The surface this binder covers on the Holliday junction resolvase from Oceanobacillus is mostly the side of a helix, where charged and hydrophobic residues mingle, together with a strand and nearby loops. The binder is a 70-residue minibinder that presents two helices joined by a loop. All structures here are computed, and every binding outcome is a prediction drawn from them rather than a measurement.

Target: MQTFEIPGALPNMNKIIAASKKHHMQYSNMKKDFTALVQIHAMNLEKVESADFEIVWYCIDKRQDKDNIMAGQKFIFDGLVKAGVLKNDGWKQIGDVSHRFVIDKENPRIQVNIKEFI

Starting binder: QKKKKAKKYAKDLIKRVKNALKYALKMSVKIQESLLKSVKKYAKKSDKETKEALEKLIKEFEKKAKKKKQ

Predicted structure:
């Protein structure tokens, strides 16, 4: 099992929608920036053929709905593909995806646990 | 040539790192320090030209972060 962490937060669904409505280049740039953020934090991970994923969202508070927060997983998988950890984000590569939510006002972050199939 | 494509990719990555660092200035000092640590690790594994560019960005960010704390 491999793990990595992303400090802070990723764009939620509301941020993604807002960027998309304003101009398509704004969302394209958001995607590229946050994909690269994930990529640099995944740089030492080894390639996996397929895995289950656990994403633990350490949130500052409960103000955002969980489904809004979870939209940020798009950047996580895009970043893992860009880092070479996953060949792509297809059905074969990505098994089950579980989400956990923890309040940590002092250290918001995202932990990604990669449970490679044997 | 592969060198020309790799150079273009490196320039784009440096741009994305710069944007990520600007984003981090809006966040807590702890998050800023964690992101800087990750960028420093990435710079160590980069070619000489990319490493130098990333190290310049790191120094610029550290100055801005220090002034904002003061």
């Amino acid at each position: 099992m491999q793990t990595f962490e992303i400090p802070g937060a990723l764009p939620n669904m509301n941020k993604i929608i807002a960027a998309s409505k304003k101009h398509h280049m704004q969302y394209s740039n958001m995607k590229k920036d946050f994909t690269a953020l994930v990529q640099i934090h995944a740089m030492n991970l080894e390639k996996v053929e397929s895995a289950d994923f656990e994403i633990v969202w350490y949130c500052i508070d409960k103000r955002q709905d969980k489904d809004n927060i979870m939209a940020g997983q798009k950047f996580i998988f895009d970043g893992l593909v860009k880092a070479g950890v996953l060949k792509n984000d297809g059905w074969k590569q990505i098994g089950d995806v579980s989400h956990r939510f923890v309040i940590d006002k002092e250290n918001p972050r995202i932990q990604v646990n990669i449970k490679e199939f044997i | 040539q592969k060198k020309k494509k790799a150079k273009k990719y490196a320039k784009d990555l440096i741009k994305r790192v710069k944007n990520a660092l600007k984003y981090a200035l809006k966040m807590s000092v702890k998050i800023q320090e964690s992101l800087l640590k990750s960028v420093k690790k990435y710079a160590k594994k980069s070619d000489k030209e990319t490493k130098e560019a990333l190290e310049k960005l790191i120094k610029e960010f550290e100055k801005k972060a220090k002034k904002k704390k003061q």

Q: What does K45R do in the binder's second helix?

A: It is predicted to leave the complex about as stable as before. Both lysine and arginine hydrogen-bond to the target's Asn44, so the starting binder remains the best design so far.

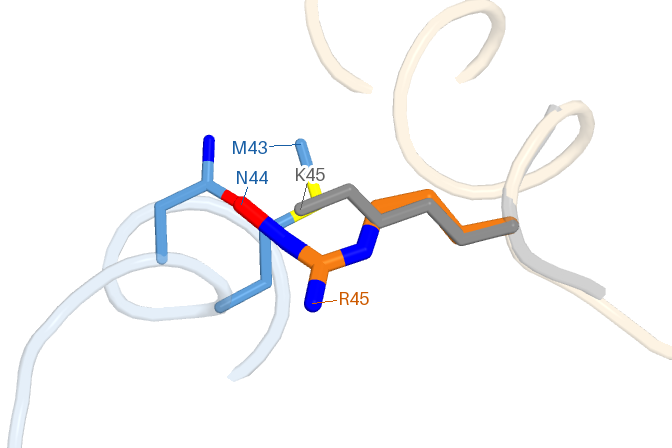
K45R beside target Met43 and Asn44, with the old side chain gray, the new one orange and target residues blue. The close-ups each come from a single predicted structure, whose polar contacts are dashed; some don't hold up in repeat predictions, and the text doesn't count them.

Q: What if I31V, in the same helix, accompanies K45R?

A: Predicted stability again holds level, and neither is kept. Valine reaches the same target residues as isoleucine: Pro7, Gly8 and Pro108. Arg45 adds packing and a hydrogen bond to the backbone of target Met43, while binder Met27 leaves target Gly8.

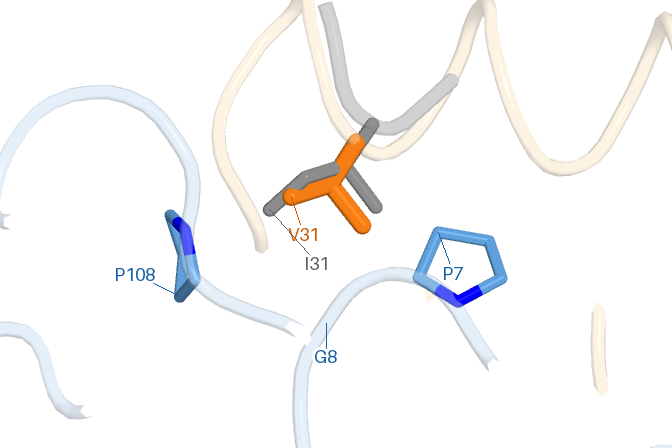
I31V with target Pro7, Gly8 and Pro108.

Q: How does N19D fare in the first helix?

A: It is predicted to destabilize the complex and is dropped. Asn19 hydrogen-bonds to the target's Asp33. The variant cannot be placed reliably, but setting one carboxylate against another probably causes repulsion.

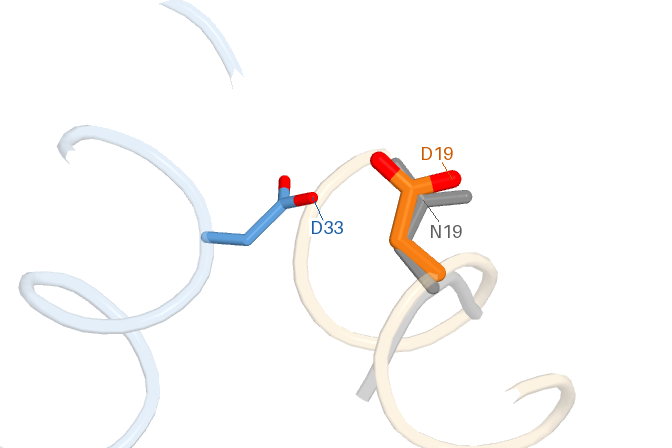
N19D laid onto the earlier pose, beside target Asp33.

Q: What about R16Q with A20Y, also in the first helix?

A: The pair is predicted to destabilize the complex and is set aside. Arg16 forms a salt bridge with target Asp33, and Ala20 only grazes target Leu37. Lost charge or added bulk could be responsible, but the variant's position is too uncertain to tell.

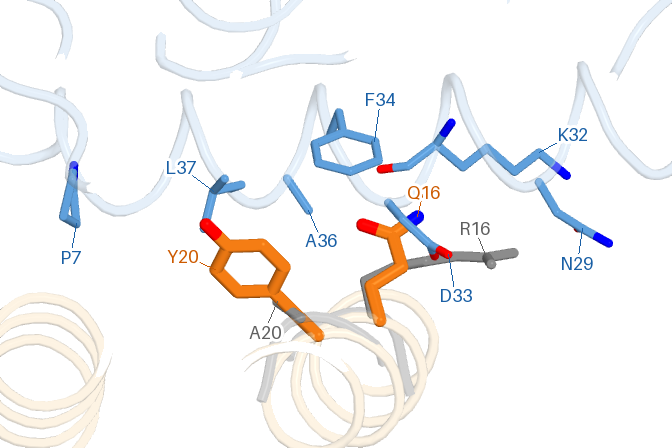
R16Q and A20Y laid onto the earlier pose, near target Lys32, Asp33, Ala36 and Leu37.

Q: What happens when K30L and K41V replace two second-helix lysines?

A: The prediction is a destabilized complex, so both lysines stay. Lys30 rests against target Asn107 and Lys41 against target Met43. With no dependable model of the variant, neither substitution can be singled out.

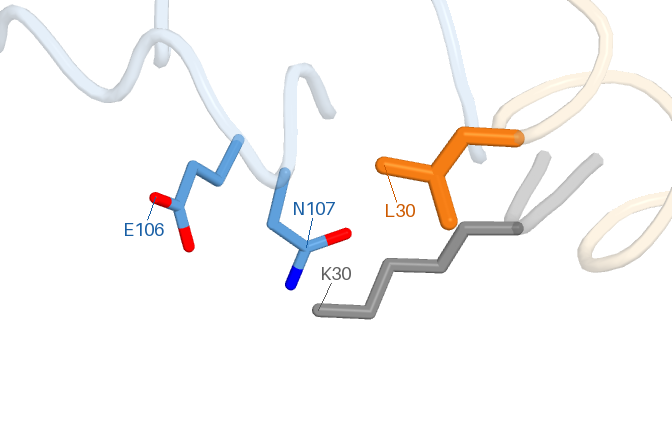
K30L near target Glu106 and Asn107.

Q: Back in the first helix, what does N19R do?

A: It is predicted to stabilize the complex, giving a new best design so far. Arginine replaces the hydrogen bond to target Asp33 with a salt bridge and lies against target Lys32. The binder shifts: its Arg16 moves from those two residues toward target Lys82, and its Ala20 settles on target Ala36. Together with N19D, this suggests that position 19 benefits from complementing Asp33's charge.

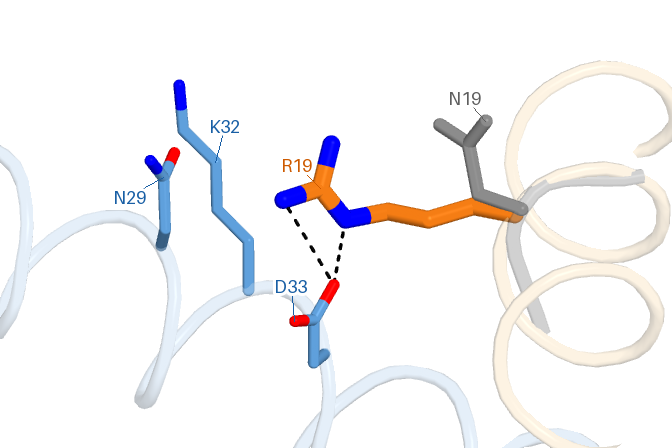
N19R near target Asn29, Lys32 and Asp33, with the old binder laid onto the new pose.

Q: How do R16I and R19K together affect this design?

A: They are predicted to destabilize the complex greatly and are discarded. Arg16 now hydrogen-bonds to target Gln39, which an isoleucine side chain cannot do. Lysine keeps the charge at 19 but may reach target Asp33 less well. No trustworthy pose emerges to test either idea.

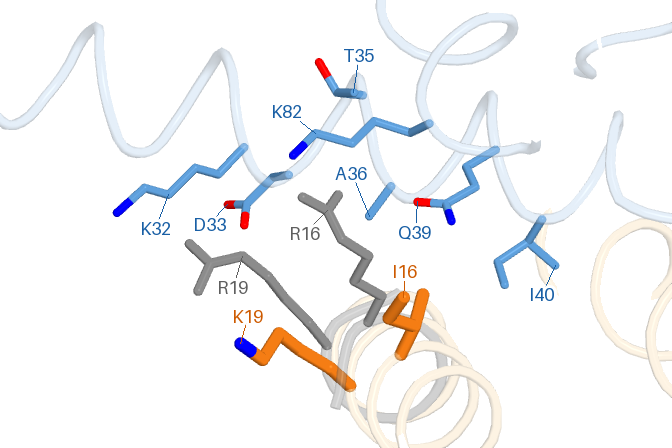
R16I and R19K near target Lys32, Asp33, Gln39 and Lys82.

Q: What does K41I do in the second helix?

A: A large destabilization is predicted, and it is not adopted. Lys41 now lies against target Asn44. The variant has no reliable placement, and that modest contact hardly explains so big an effect.

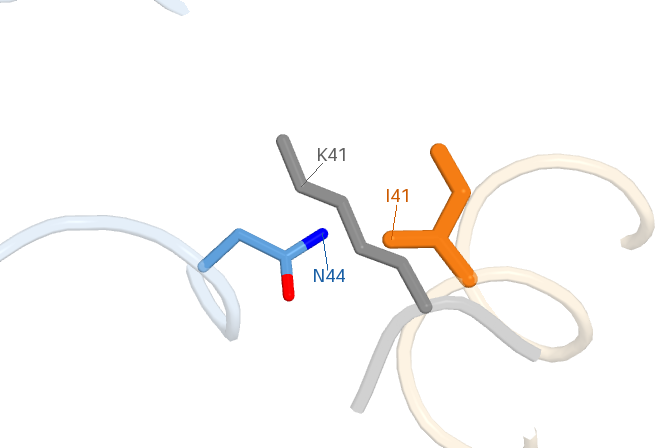
K41I beside target Asn44.

Q: And S38N, one turn earlier?

A: This substitution is predicted to stabilize the complex and joins N19R in the best design so far. Like serine, asparagine touches target Ile40 and has a backbone hydrogen bond with target Asn44, but it also reaches target His41. Binder Lys30 and Ser34 gain packing on target Pro7 and His41 respectively, suggesting a snugger second helix.

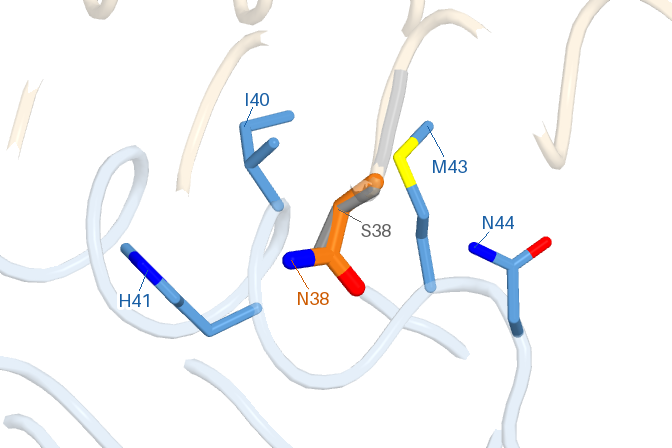
S38N among target Ile40, His41, Met43 and Asn44.

Q: What follows from Y42K, further along that helix?

A: It is predicted to destabilize the complex, so tyrosine stays. Tyr42 covers target Met43 and Asn44, with a backbone hydrogen bond to the latter. Lysine keeps only Met43, and binder Leu13 loses its contact with that methionine. These losses may matter in this design.

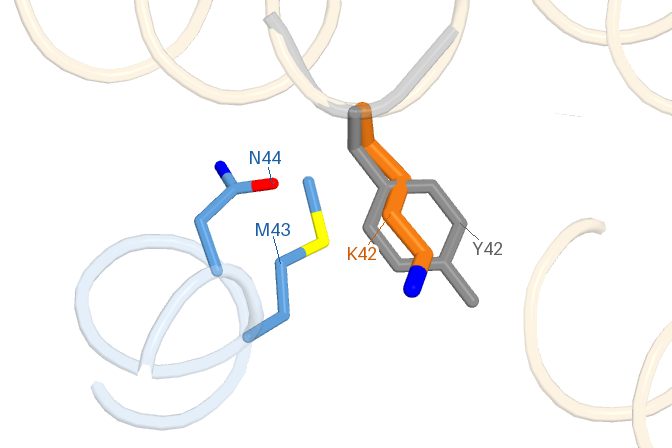
Y42K beside target Met43 and Asn44.

Q: What does I31A do near the start of the second helix?

A: Predicted stability is essentially unchanged, and Ile31 stays. Alanine still touches target Pro7. Binder Lys30 and Ser34 lose that proline, and Ser34 its hydrogen bond to target His41, but the first helix gains contacts with target Asp33 and Leu37, perhaps compensating.

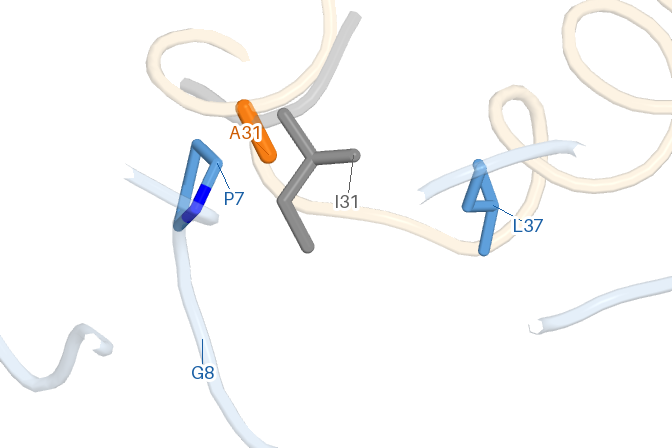
I31A with target Pro7, Gly8 and Leu37.

Q: What if Y23L in the first helix is combined with K41I?

A: Together they are predicted to stabilize the complex, and both enter the best design so far. Leucine keeps tyrosine's contacts with target Asp33 and Phe34 and adds Leu37, a natural hydrophobic partner. Binder Arg19 packs more closely on Asp33, while Ile41 touches target Asn44 as lysine did. Leucine is a tempting explanation, given K41I's earlier result, but it is never tested alone, and S38N has arrived in between.

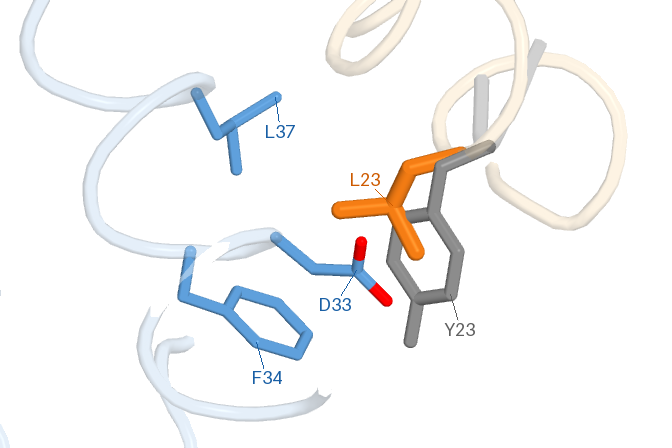
Y23L against target Asp33, Phe34 and Leu37.

Q: How does the pair R16T and Y42K fare?

A: The complex is predicted to be about equally stable, and neither is retained. Threonine gives up arginine's like-charge approach to target Lys82, keeps target Gln39 and adds Ala36 and Ile40. Lys42 holds target Met43 but loses Asn44.

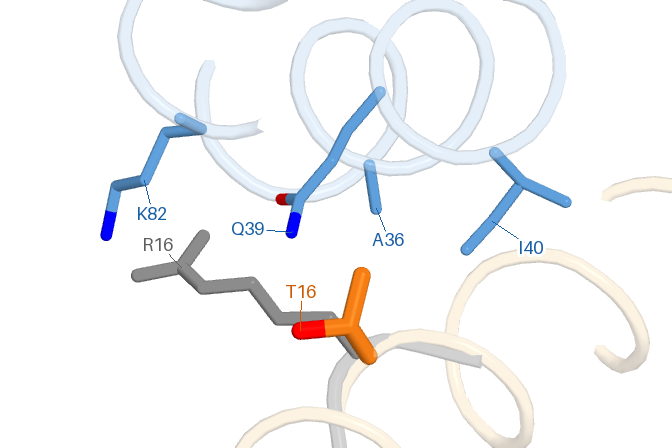
R16T near target Ala36, Gln39, Ile40 and Lys82.

Q: What does Y42K do alone in this background?

A: No appreciable change in stability is predicted, and tyrosine remains. Contact with target Asn44 goes again, and binder Leu13 and Asn38 lose target Met43. Similar losses accompanied destabilization earlier, so their cost seems to depend on the rest of the binder.

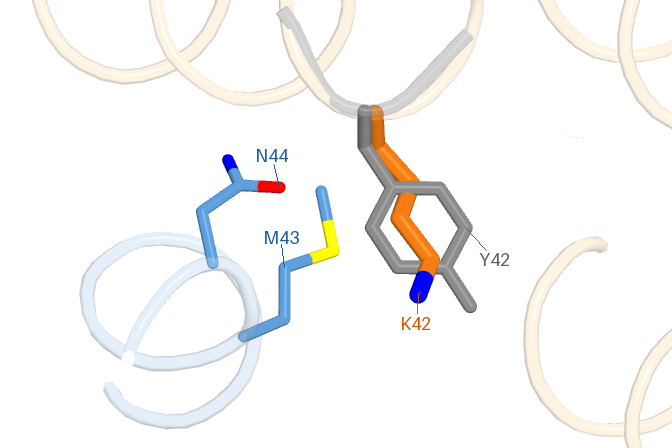
Y42K with target Met43 and Asn44.

Q: What about R16D with M27F, in the loop?

A: This combination is predicted to destabilize the complex and is dropped. Asp16 gains a salt bridge to target Lys82 and a hydrogen bond to target Gln39, while Phe27 meets target Phe34 as methionine did. These favorable-looking contacts do not explain the result.

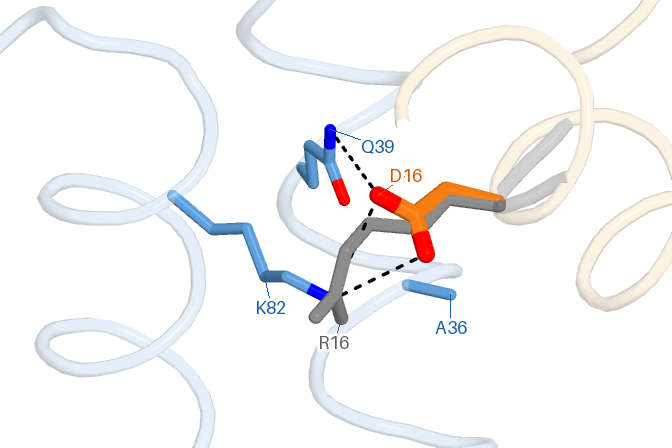
R16D near target Ala36, Gln39 and Lys82.

Q: What does A20M do in the first helix?

A: It is predicted to destabilize the complex severely, so alanine stays. Ala20 sits against target Ala36, whereas methionine extends to target Asp33 and Leu37. Binder Leu13 loses target Met43, and binder Arg16 loses its packing on target Gln39 and Lys82. The longer side chain probably props the helix away.

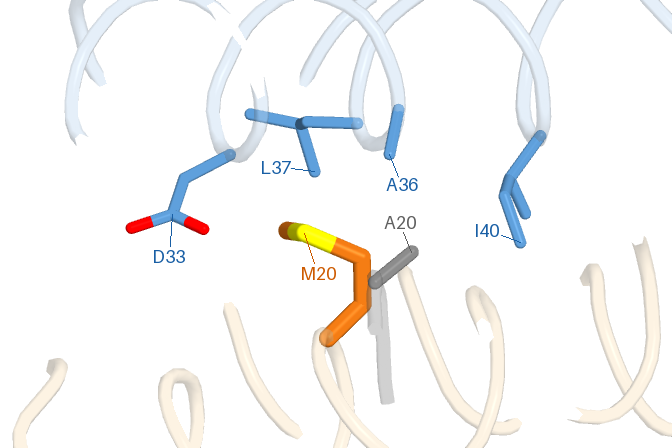
A20M among target Asp33, Ala36, Leu37 and Ile40.

Q: What if L35V joins Y42K in the second helix?

A: The pair is predicted to be neutral for stability and is not kept. Leu35 nestles against target Leu37, Ile40 and His41, which the shorter valine only brushes, and Lys42 again gives up target Asn44. New contacts may offset this: binder Ala20 reaches target Ile40, and binder Lys30 hydrogen-bonds to the backbone of target Glu106.

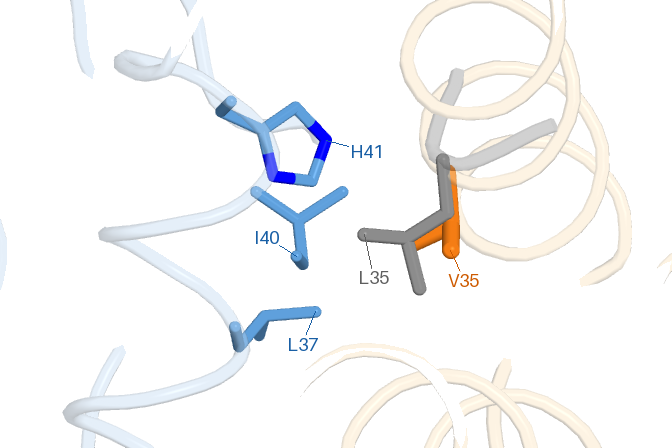
L35V facing target Leu37, Ile40 and His41.

Q: What happens when N38S restores the original serine?

A: Predicted stability hardly moves, and asparagine stays. Serine loses target His41 but keeps Ile40, Met43 and the backbone hydrogen bond with Asn44, while binder Ala20 gains target Ile40. Asparagine's earlier advantage apparently depends on context.

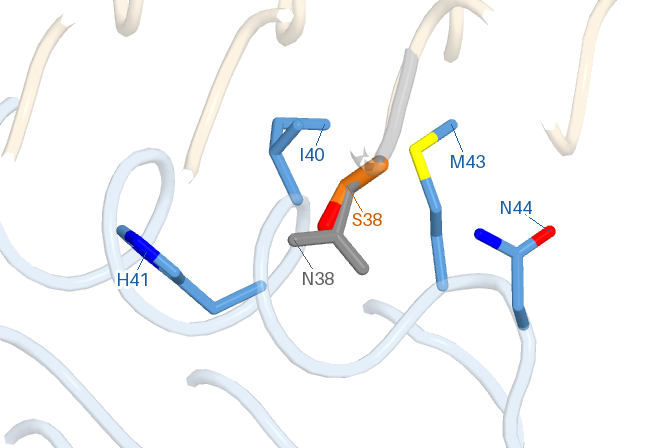
N38S among target Ile40, His41, Met43 and Asn44.

Q: How does M27I fare in the loop?

A: It is predicted neither to stabilize nor to destabilize the complex appreciably, so methionine remains. Both hydrophobic side chains lie against target Phe34, and binder Ala20 again picks up target Ile40.

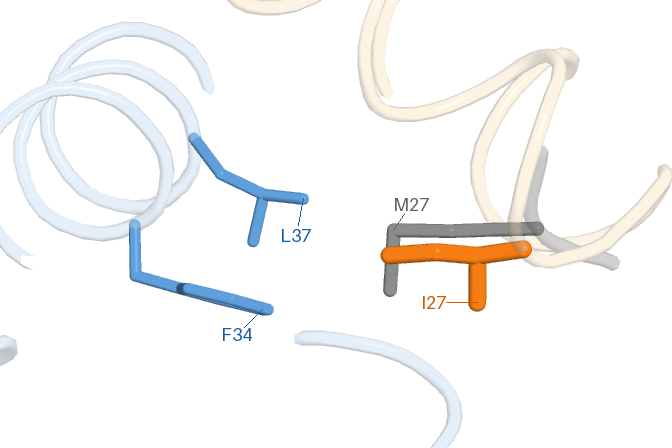
M27I near target Phe34 and Leu37.

The best design overall carries N19R, Y23L, S38N and K41I. It is predicted to form a far more stable complex than the starting binder, and its interface is modeled with confidence.

Final binder: QKKKKAKKYAKDLIKRVKRALKLALKMSVKIQESLLKNVKIYAKKSDKETKEALEKLIKEFEKKAKKKKQ

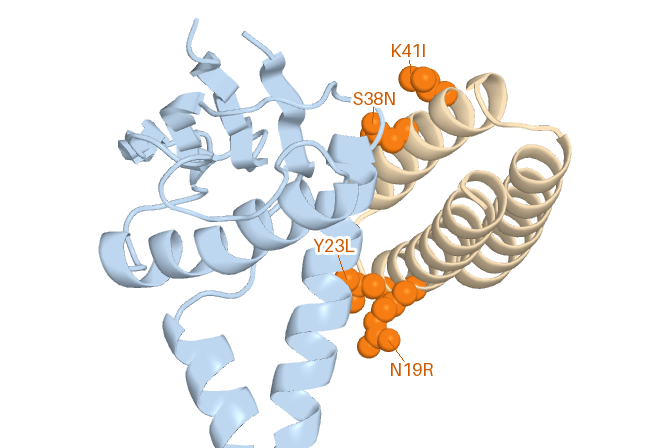
The final complex, with the target pale blue, the binder pale orange and side chains that differ from the start shown as orange spheres.

For this target, the predictions favor arginine at binder position 19, paired with target Asp33, and a small residue at 20, close against target Ala36. They favor hydrophobic side chains along the same target helix: the binder's Leu23 and Met27 on Phe34, its Leu23 and Leu35 on Leu37, and its Val17 and Leu35 on Ile40. Binder Ser34 and Asn38 suit the target's His41, while binder Tyr42 and Lys45 meet its Asn44.

There is latitude at binder position 31, and the final design tolerates isoleucine at 27, serine at 38 or lysine at 42. Ile41 is favored only in the company of Leu23 and Asn38. The predictions argue against a negative charge at 19 and bulk at 20, and they show that an extra salt bridge, as at 16, does not guarantee a more stable complex.